# A nanobody against a Lactobacillaceae prophage protein

The target is a prophage protein from Lactobacillaceae: MIKIYRKTATIKAKQFDGSTEMIERYDMGFQLAPNGKGGAIIKTLEGDLLVHIGDWIATGVNGEHWAIADDVFKKAYAELPVISRMYADTIEEFKANHYRLSEMFDDWDWGYAEQELIARAWLDGYTVEEDK

The starting nanobody, numbered sequentially along its chain: QVQLQESGGGLVQPGGSLRLSCAASGRTVSDDWLSWFRQAPGKEREFVAVALPGGSPRFYADSVQGRFTVSRDDAKNTVYLQMNSLKPEDTAVYYCAIVVVLRGGDLEYYWGQGTQVTVSS

The two are predicted to dock like this:
């Protein structure tokens, strides 16, 4: 029986904009051809990979890079919820003490969008807003 | 209308130097990739060098690395190629190109007319 699975691992990715800053960040090279094919490349152990503007450069756990076309990326990936430190601490407290998820929502005056955000953060993981 | 005019080509002995210039009109090139290509008789046109916008990366074909230097003067709308330690294998017509990066990632090239470089013993 075929069953449906979802990947649980996260990736870091940035959309390539052709800027000098990104080319330096990813130690990219160039392959330019007179037929209009070419551009910046990522150097890999298996060879050079062409990266088009609009592709997403993903970074693996060992620092390896690869490219994902924009339409593929948008269908397969969503940014993790970004939440406050207060909400993050609350989620971790409730998980650690095995409190009911429903009780967490009862403690705060949540709007609809906040409820959805926090529920996704609980289930899928999150990142915390950077402190200034 | 975008127009490019190369200059500075000529005949030089092996080990000599030449400096190519390419002046652009009809477009401000400050945001474009500025590049040089070359075409030897009976061969396909090949990449030589590219200067990215801003003050940083310059990239070269392996065959010219360390001998050629590309530079740009955006105020004059001009790209240069300093060619040192020239070899007979460098004999070709040299073309400058403006490479415009289009939305969606495609490249659009505007080509110059070319300038002949001949390195002969």
């Amino acid at each position: 029986m075929i069953k449906i699975y979802r990947k649980t691992a996260t990736i870091k990715a940035k959309q390539f904009d052709g800027s000098t800053e990104m080319i330096e960040r990813y130690d990219m090279g160039f392959q330019l051809a007179p037929n209009g094919k070419g551009g910046a490349i990522i150097k890999t152990l298996e060879g050079d990979l062409l990266v088009h503007i609009g592709d997403w450069i993903a970074t693996g756990v060992n620092g390896e890079h690869w490219a994902i076309a924009d339409d593929v990326f948008k269908k397969a990936y969503a940014e993790l919820p970004v939440i406050s430190r207060m909400y993050a601490d609350t989620i971790e407290e409730f998980k650690a003490n095995h409190y009911r998820l429903s009780e967490m929502f009862d403690d705060w005056d949540w709007g609809y969008a906040e409820q959805e955000l926090i529920a996704r953060a609980w289930l899928d993981g999150y990142t915390v807003e950077e402190d200034k | 209308q975008v127009q490019l005019q190369e200059s500075g080509g000529g005949l030089v002995q092996p080990g000599g130097s030449l400096r190519l210039s390419c002046a652009a009109s009809g477009r401000t090139v400050s945001d474009d990739w500025l590049s040089w290509f070359r075409q030897a008789p009976g061969k396909e046109r090949e990449f030589v060098a590219v200067a990215l916008p801003g003050g940083s990366p310059r990239f070269y074909a392996d065959s010219v690395q360390g001998r050629f230097t590309v530079s740009r003067d955006d105020a004059k709308n001009t790209v240069y190629l300093q060619m040192n330690s020239l070899k007979p294998e460098d004999t070709a017509v040299y073309y400058c190109a403006i490479v415009v990066v289009l939305r969606g990632g495609d490249l659009e090239y505007y080509w110059g007319q070319g300038t002949q470089v001949t390195v002969s013993s």

Every structure and outcome here is a computed prediction, with no binding experiment behind it.

## The CDR2 and CDR3 loops

We begin with P57L, in the binder's CDR2, where the proline rests against target helix residues T20 and E24. The mutation appears to boost predicted binding, so this variant becomes the parent, our best design so far. Leucine keeps those contacts and reaches target I23, although binder S56 loses its hydrogen bond to target E24. The longer nonpolar side chain may simply cover the helix better.

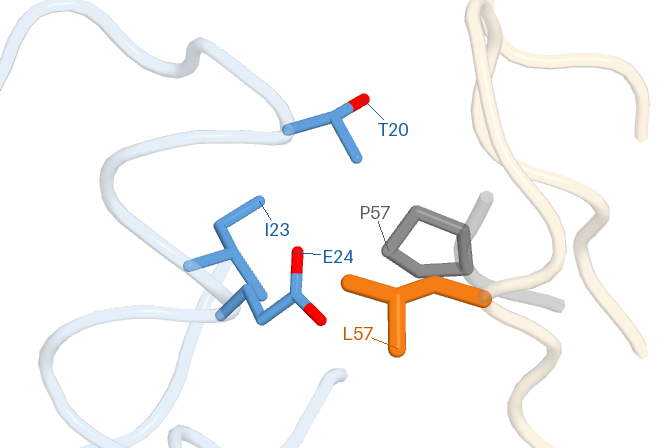
P57L beside target T20, I23 and E24, with the old side chain gray, the new one orange and target residues blue. Dashes in these pictures mark polar contacts in a single prediction; some don't hold up in repeat predictions, and the text doesn't count them.

Round two is V101Y+L107D, in CDR3. The valine packs against target I53, while the leucine grazes target L32, G36, G38 and I53. In this variant, the modelled bond with the target is weaker than in the parent, which we keep. The tyrosine still meets I53 and the aspartate meets G38, but binder W111 leaves target P34. A charge may sit poorly on this nonpolar surface, though either mutation could be responsible.

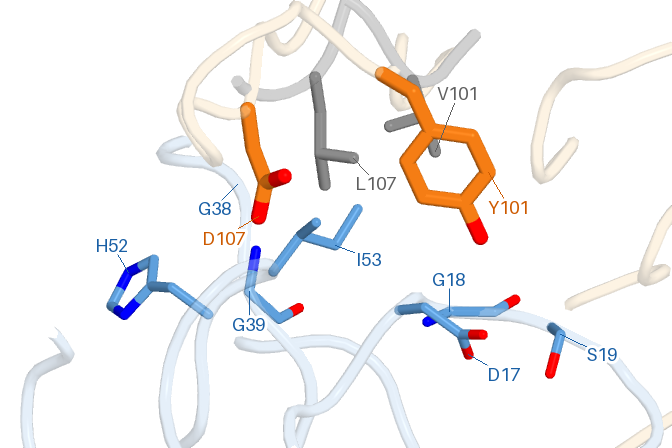
V101Y+L107D with target residues including G18, G38 and I53.

Next comes G54N+G105S. Binder G54, in CDR2, has no steady contact, and G105, in CDR3, just brushes target I53. The pair is predicted to bind more tightly, and both mutations carry forward. The new side chains only skim target T20 and H52, respectively. However, binder R103 now lies against target I53 and G54 and forms a salt bridge with target D70. Replacing flexible glycines may settle the loops, but we cannot separate the two effects.

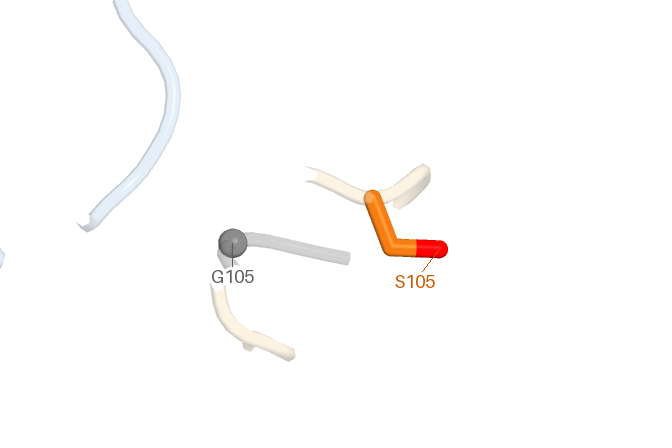
G105S, with the old binder laid onto the new pose and no target residue close enough to draw.

Round four tries R103N+G104K. The arginine makes the contacts we just saw, despite the nearby positive charge of target K74, and the glycine shares a backbone hydrogen bond with target I53. Computed binding is weaker than the parent's, so we drop the pair. Neither new residue holds a steady contact, and framework residues F37 and R45 lose target P34. Asparagine cannot supply the salt bridge, and lysine may disfavor a backbone shape that glycine allows.

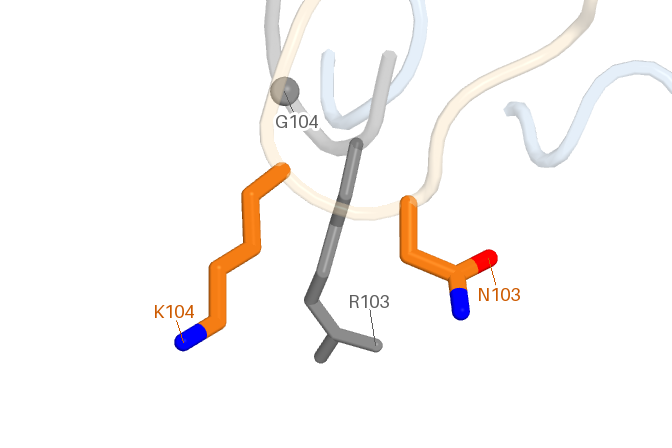
R103N+G104K, with the old binder laid onto the new pose and no target residue close enough to draw.

## Around target F30 and L32, and the flanking loops

Now consider V50E+D106W. Binder V50, in CDR2, sits on target F30 and L32, while D106, in CDR3, touches target G36 and makes a salt bridge with K37. The pair appears to compromise predicted binding severely, and the parent stays. No reliable pose emerges, so we have only chemistry to go on: glutamate would put a charge on a greasy patch, and tryptophan would remove an ion pair.

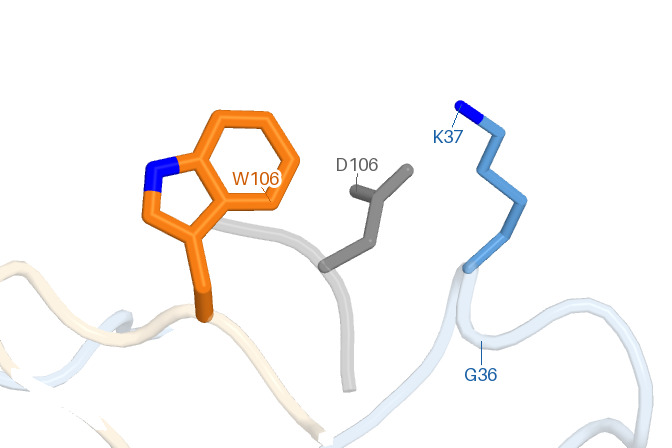
D106W, with the variant laid onto the parent's pose beside target G36 and K37.

Round six is V50F+S105M, changing that same valine along with the serine that grazes target H52. Here the bond is predicted to be far weaker than in the parent, and again the model cannot place the binder with confidence. Phenylalanine keeps position 50 nonpolar but may be too bulky, and methionine could equally be the problem.

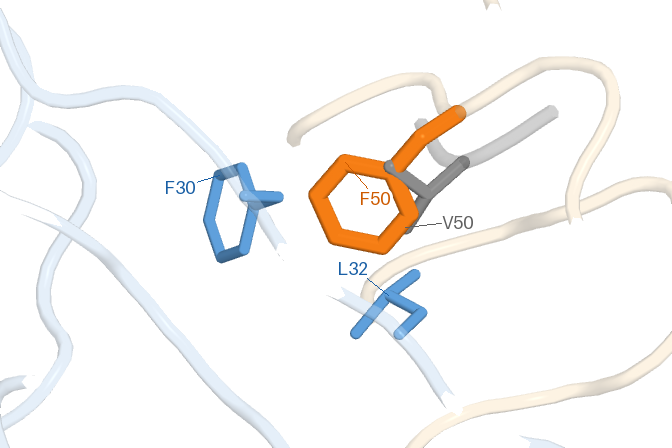
V50F beside target F30 and L32.

We turn to S35M+P53T. Binder S35, in CDR1, lightly touches target L32, and the backbone of binder P53, in CDR2, hydrogen-bonds to target T20. This variant is probably much looser than the parent, by prediction, and its pose is uncertain. Methionine might crowd the interface, or losing proline might relax the turn that presents that hydrogen bond.

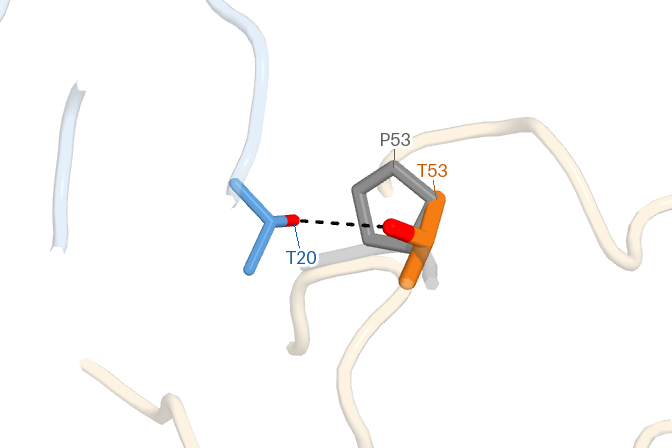
P53T beside target T20.

Round eight combines S35W+L57F. The serine is at the edge of target L32, and in the current parent the leucine lies on target T20 and E24. Modelled binding is far weaker, and the parent is unchanged. There are no trustworthy contacts to interpret. Both larger residues tried at 35 accompany large losses, which hints at limited room, but neither is tested alone.

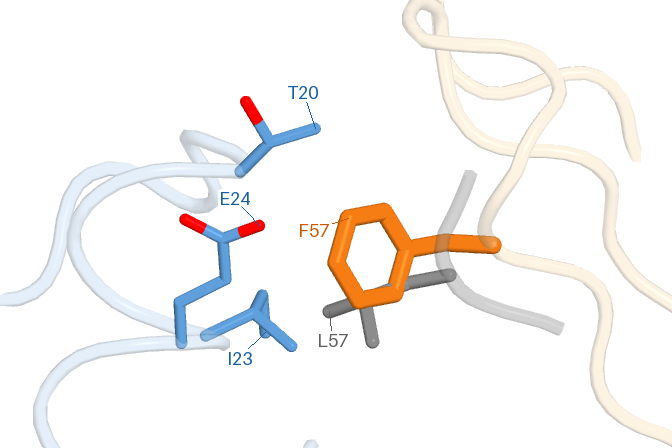
L57F beside target T20, I23 and E24.

## CDR3 and the target loop at G36

Here is a single mutation, D106T, replacing the aspartate that touches target G36 and pairs with K37. It appears to reduce predicted binding, so we keep the parent. The threonine finds no steady contact, and binder R103 slips off target I53 and G54. The salt bridge to K37 may help position CDR3 in this parent.

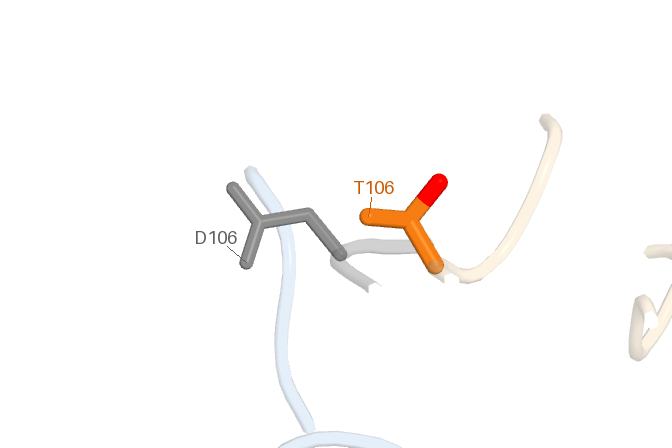
D106T, with the old binder laid onto the new pose and no target residue close enough to draw.

Round ten is L107G. In the parent, this leucine packs against target G36 and G38 and shares a backbone hydrogen bond with G36. The computed bond with the target is far weaker, and the leucine stays. Glycine scarcely reaches G36, the hydrogen bond disappears, and binder R103 loses its salt bridge to target D70. The leucine side chain probably steadies the loop as well as providing packing.

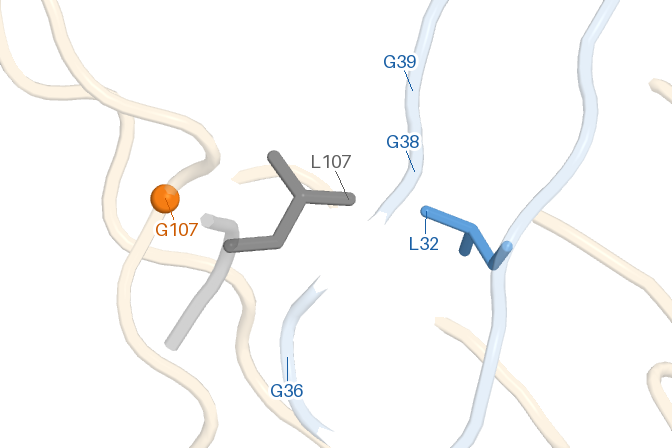
L107G with target L32, G36, G38 and G39.

Next is L102K+D106T. Binder L102 only brushes target I53, while D106 still has its contacts with target G36 and K37. The prediction is tighter binding, and this becomes the parent. The lysine hardly touches I53, and the threonine rests on G36 without the salt bridge. Elsewhere, binder W33 gains target I53, V101 gains target G18, and S105 settles onto target H52. Since D106T alone is unfavorable, the gain seems to need L102K, perhaps through a shift of the loop. A mutation's effect can depend on its neighbors.

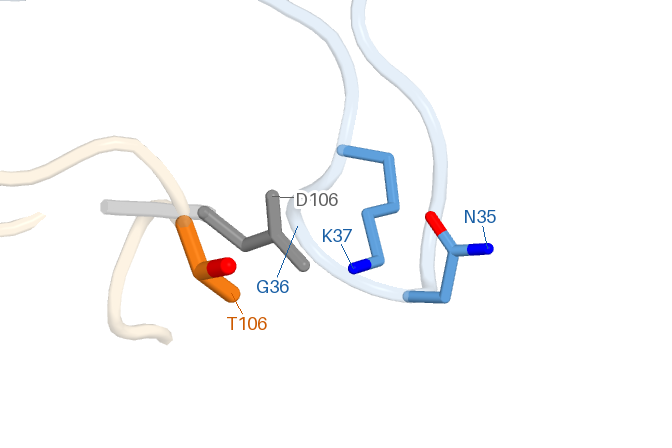
D106T beside target N35, G36 and K37.

## The aromatic contacts and the CDR3 tip

Round twelve is F59L+S105R. Binder F59, in CDR2, spreads across target I23, M28, G29 and F30, and S105 lies against target H52. Predicted binding is far weaker than that of the parent, which we retain. With no dependable pose, the cause is open: leucine offers less surface than the ring, and arginine is much larger than serine.

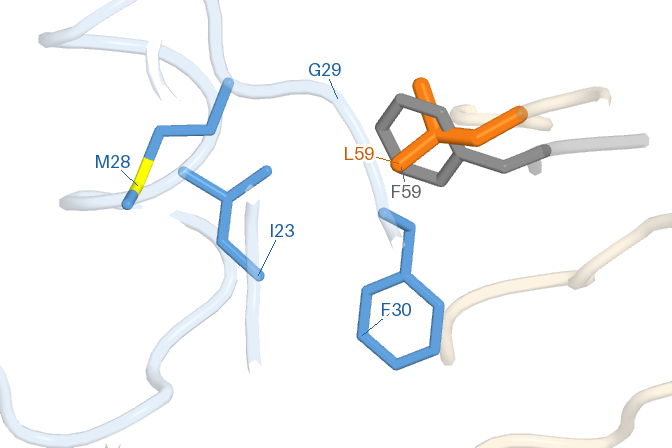
F59L with target I23, M28, G29 and F30.

Now S105L alone changes that serine against target H52. It appears to damage predicted binding badly, so serine stays. The leucine leaves H52 and merely grazes target I53. Binder W33 loses both I53 and its hydrogen bond to target G18, and new hydrogen bonds from the framework to target N35 do not compensate. Position 105 probably needs a small residue, which also fits the methionine and arginine variants.

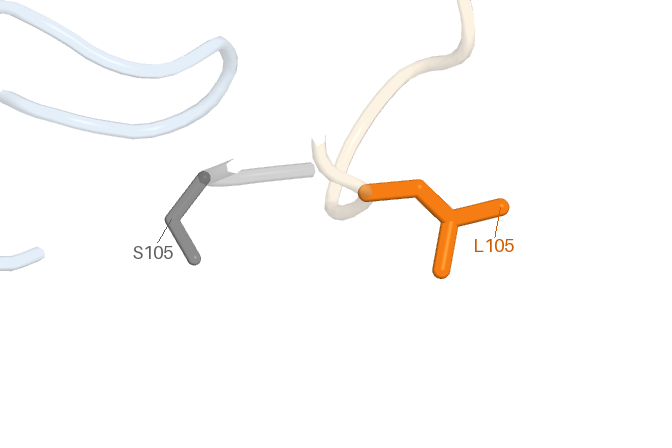
S105L, with the old binder laid onto the new pose and no target residue close enough to draw.

We move to W33Q+L52Y. Binder W33, in CDR1, hydrogen-bonds to the backbone of target G18 and packs against G18, I23, F30 and I53. Binder L52, in CDR2, shares I23 and F30. The modelled bond is far weaker, no convincing pose is found, and the parent stands. Glutamine cannot match tryptophan's broad nonpolar face, though the tyrosine may also crowd the site.

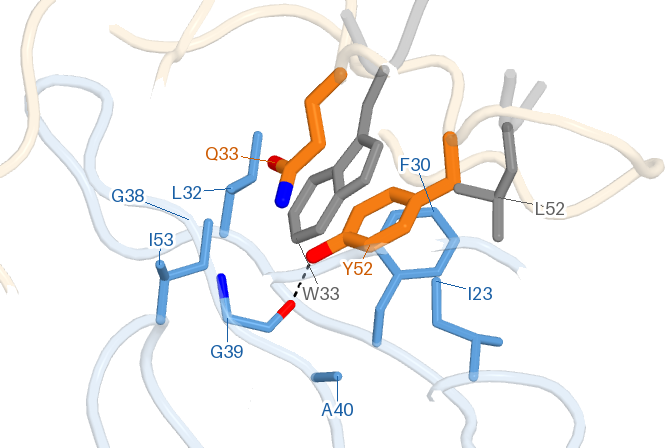
W33Q+L52Y with target residues including I23, F30, L32 and I53.

Round fifteen is L57F+Y109E. The leucine rests on target T20 and E24. The CDR3 tyrosine hydrogen-bonds to the backbone of target A33 and covers A33, P34 and G36. This pair is expected to bind far more loosely, so it is dropped. The pose is too uncertain to show why. Glutamate would sacrifice the ring's packing, but L57F appears in an earlier large loss too and may contribute.

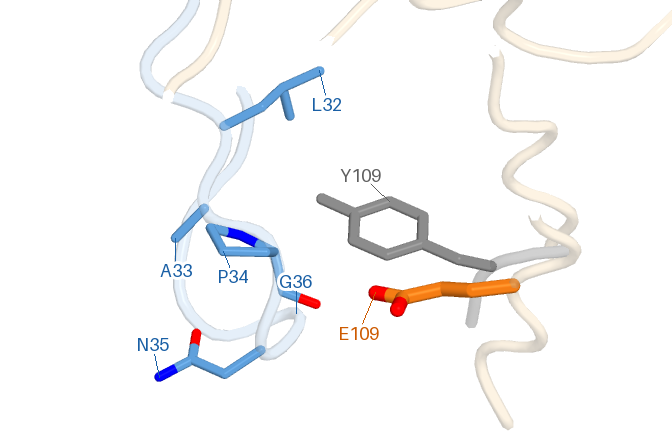
Y109E, with the variant laid onto the parent's pose beside target L32, A33, P34, N35 and G36.

## What this target wants

The best design comes from round eleven and carries G54N+P57L+L102K+G105S+D106T. It is predicted to bind far better than the starting nanobody, with a confidently modelled interface.

Its sequence is: QVQLQESGGGLVQPGGSLRLSCAASGRTVSDDWLSWFRQAPGKEREFVAVALPNGSLRFYADSVQGRFTVSRDDAKNTVYLQMNSLKPEDTAVYYCAIVVVKRGSTLEYYWGQGTQVTVSS

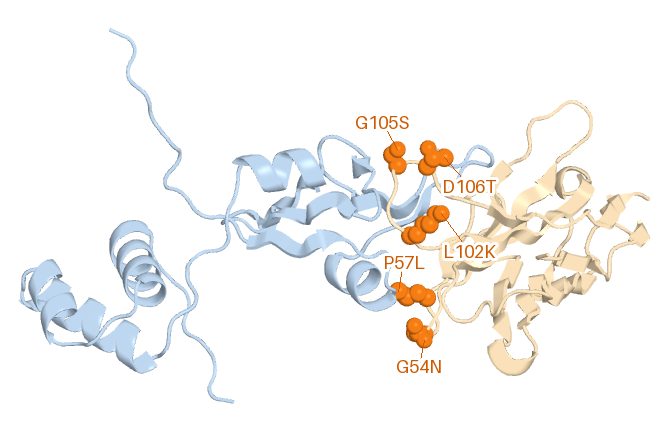
The whole final complex, with the target pale blue, the binder pale orange and side chains that differ from the start as orange spheres.

The predictions favor nonpolar cover for target I23, F30 and L32, supplied by aromatic binder residues W33, F47 and F59 and aliphatic V50 and L52. Leucine at binder position 57 suits the neighboring helix. Binder Y109 and framework F37, R45 and W111 gather around target P34, although the framework positions are never varied.

In CDR3, the models favor R103 pairing with target D70, G104 bonding to the backbone of target I53, a small residue at 105, and L107 holding target G36. Threonine at 106 is favored only alongside K102.

The clearest things to avoid are leucine at binder position 105 and glycine at 107, each predicted to be very costly alone. With less certainty, because the mutations come in pairs, the predictions also argue against added bulk at 35, 50, 52 or 57, negative charge at 50, 107 or 109, and giving up P53 or the rings at 33 and 59.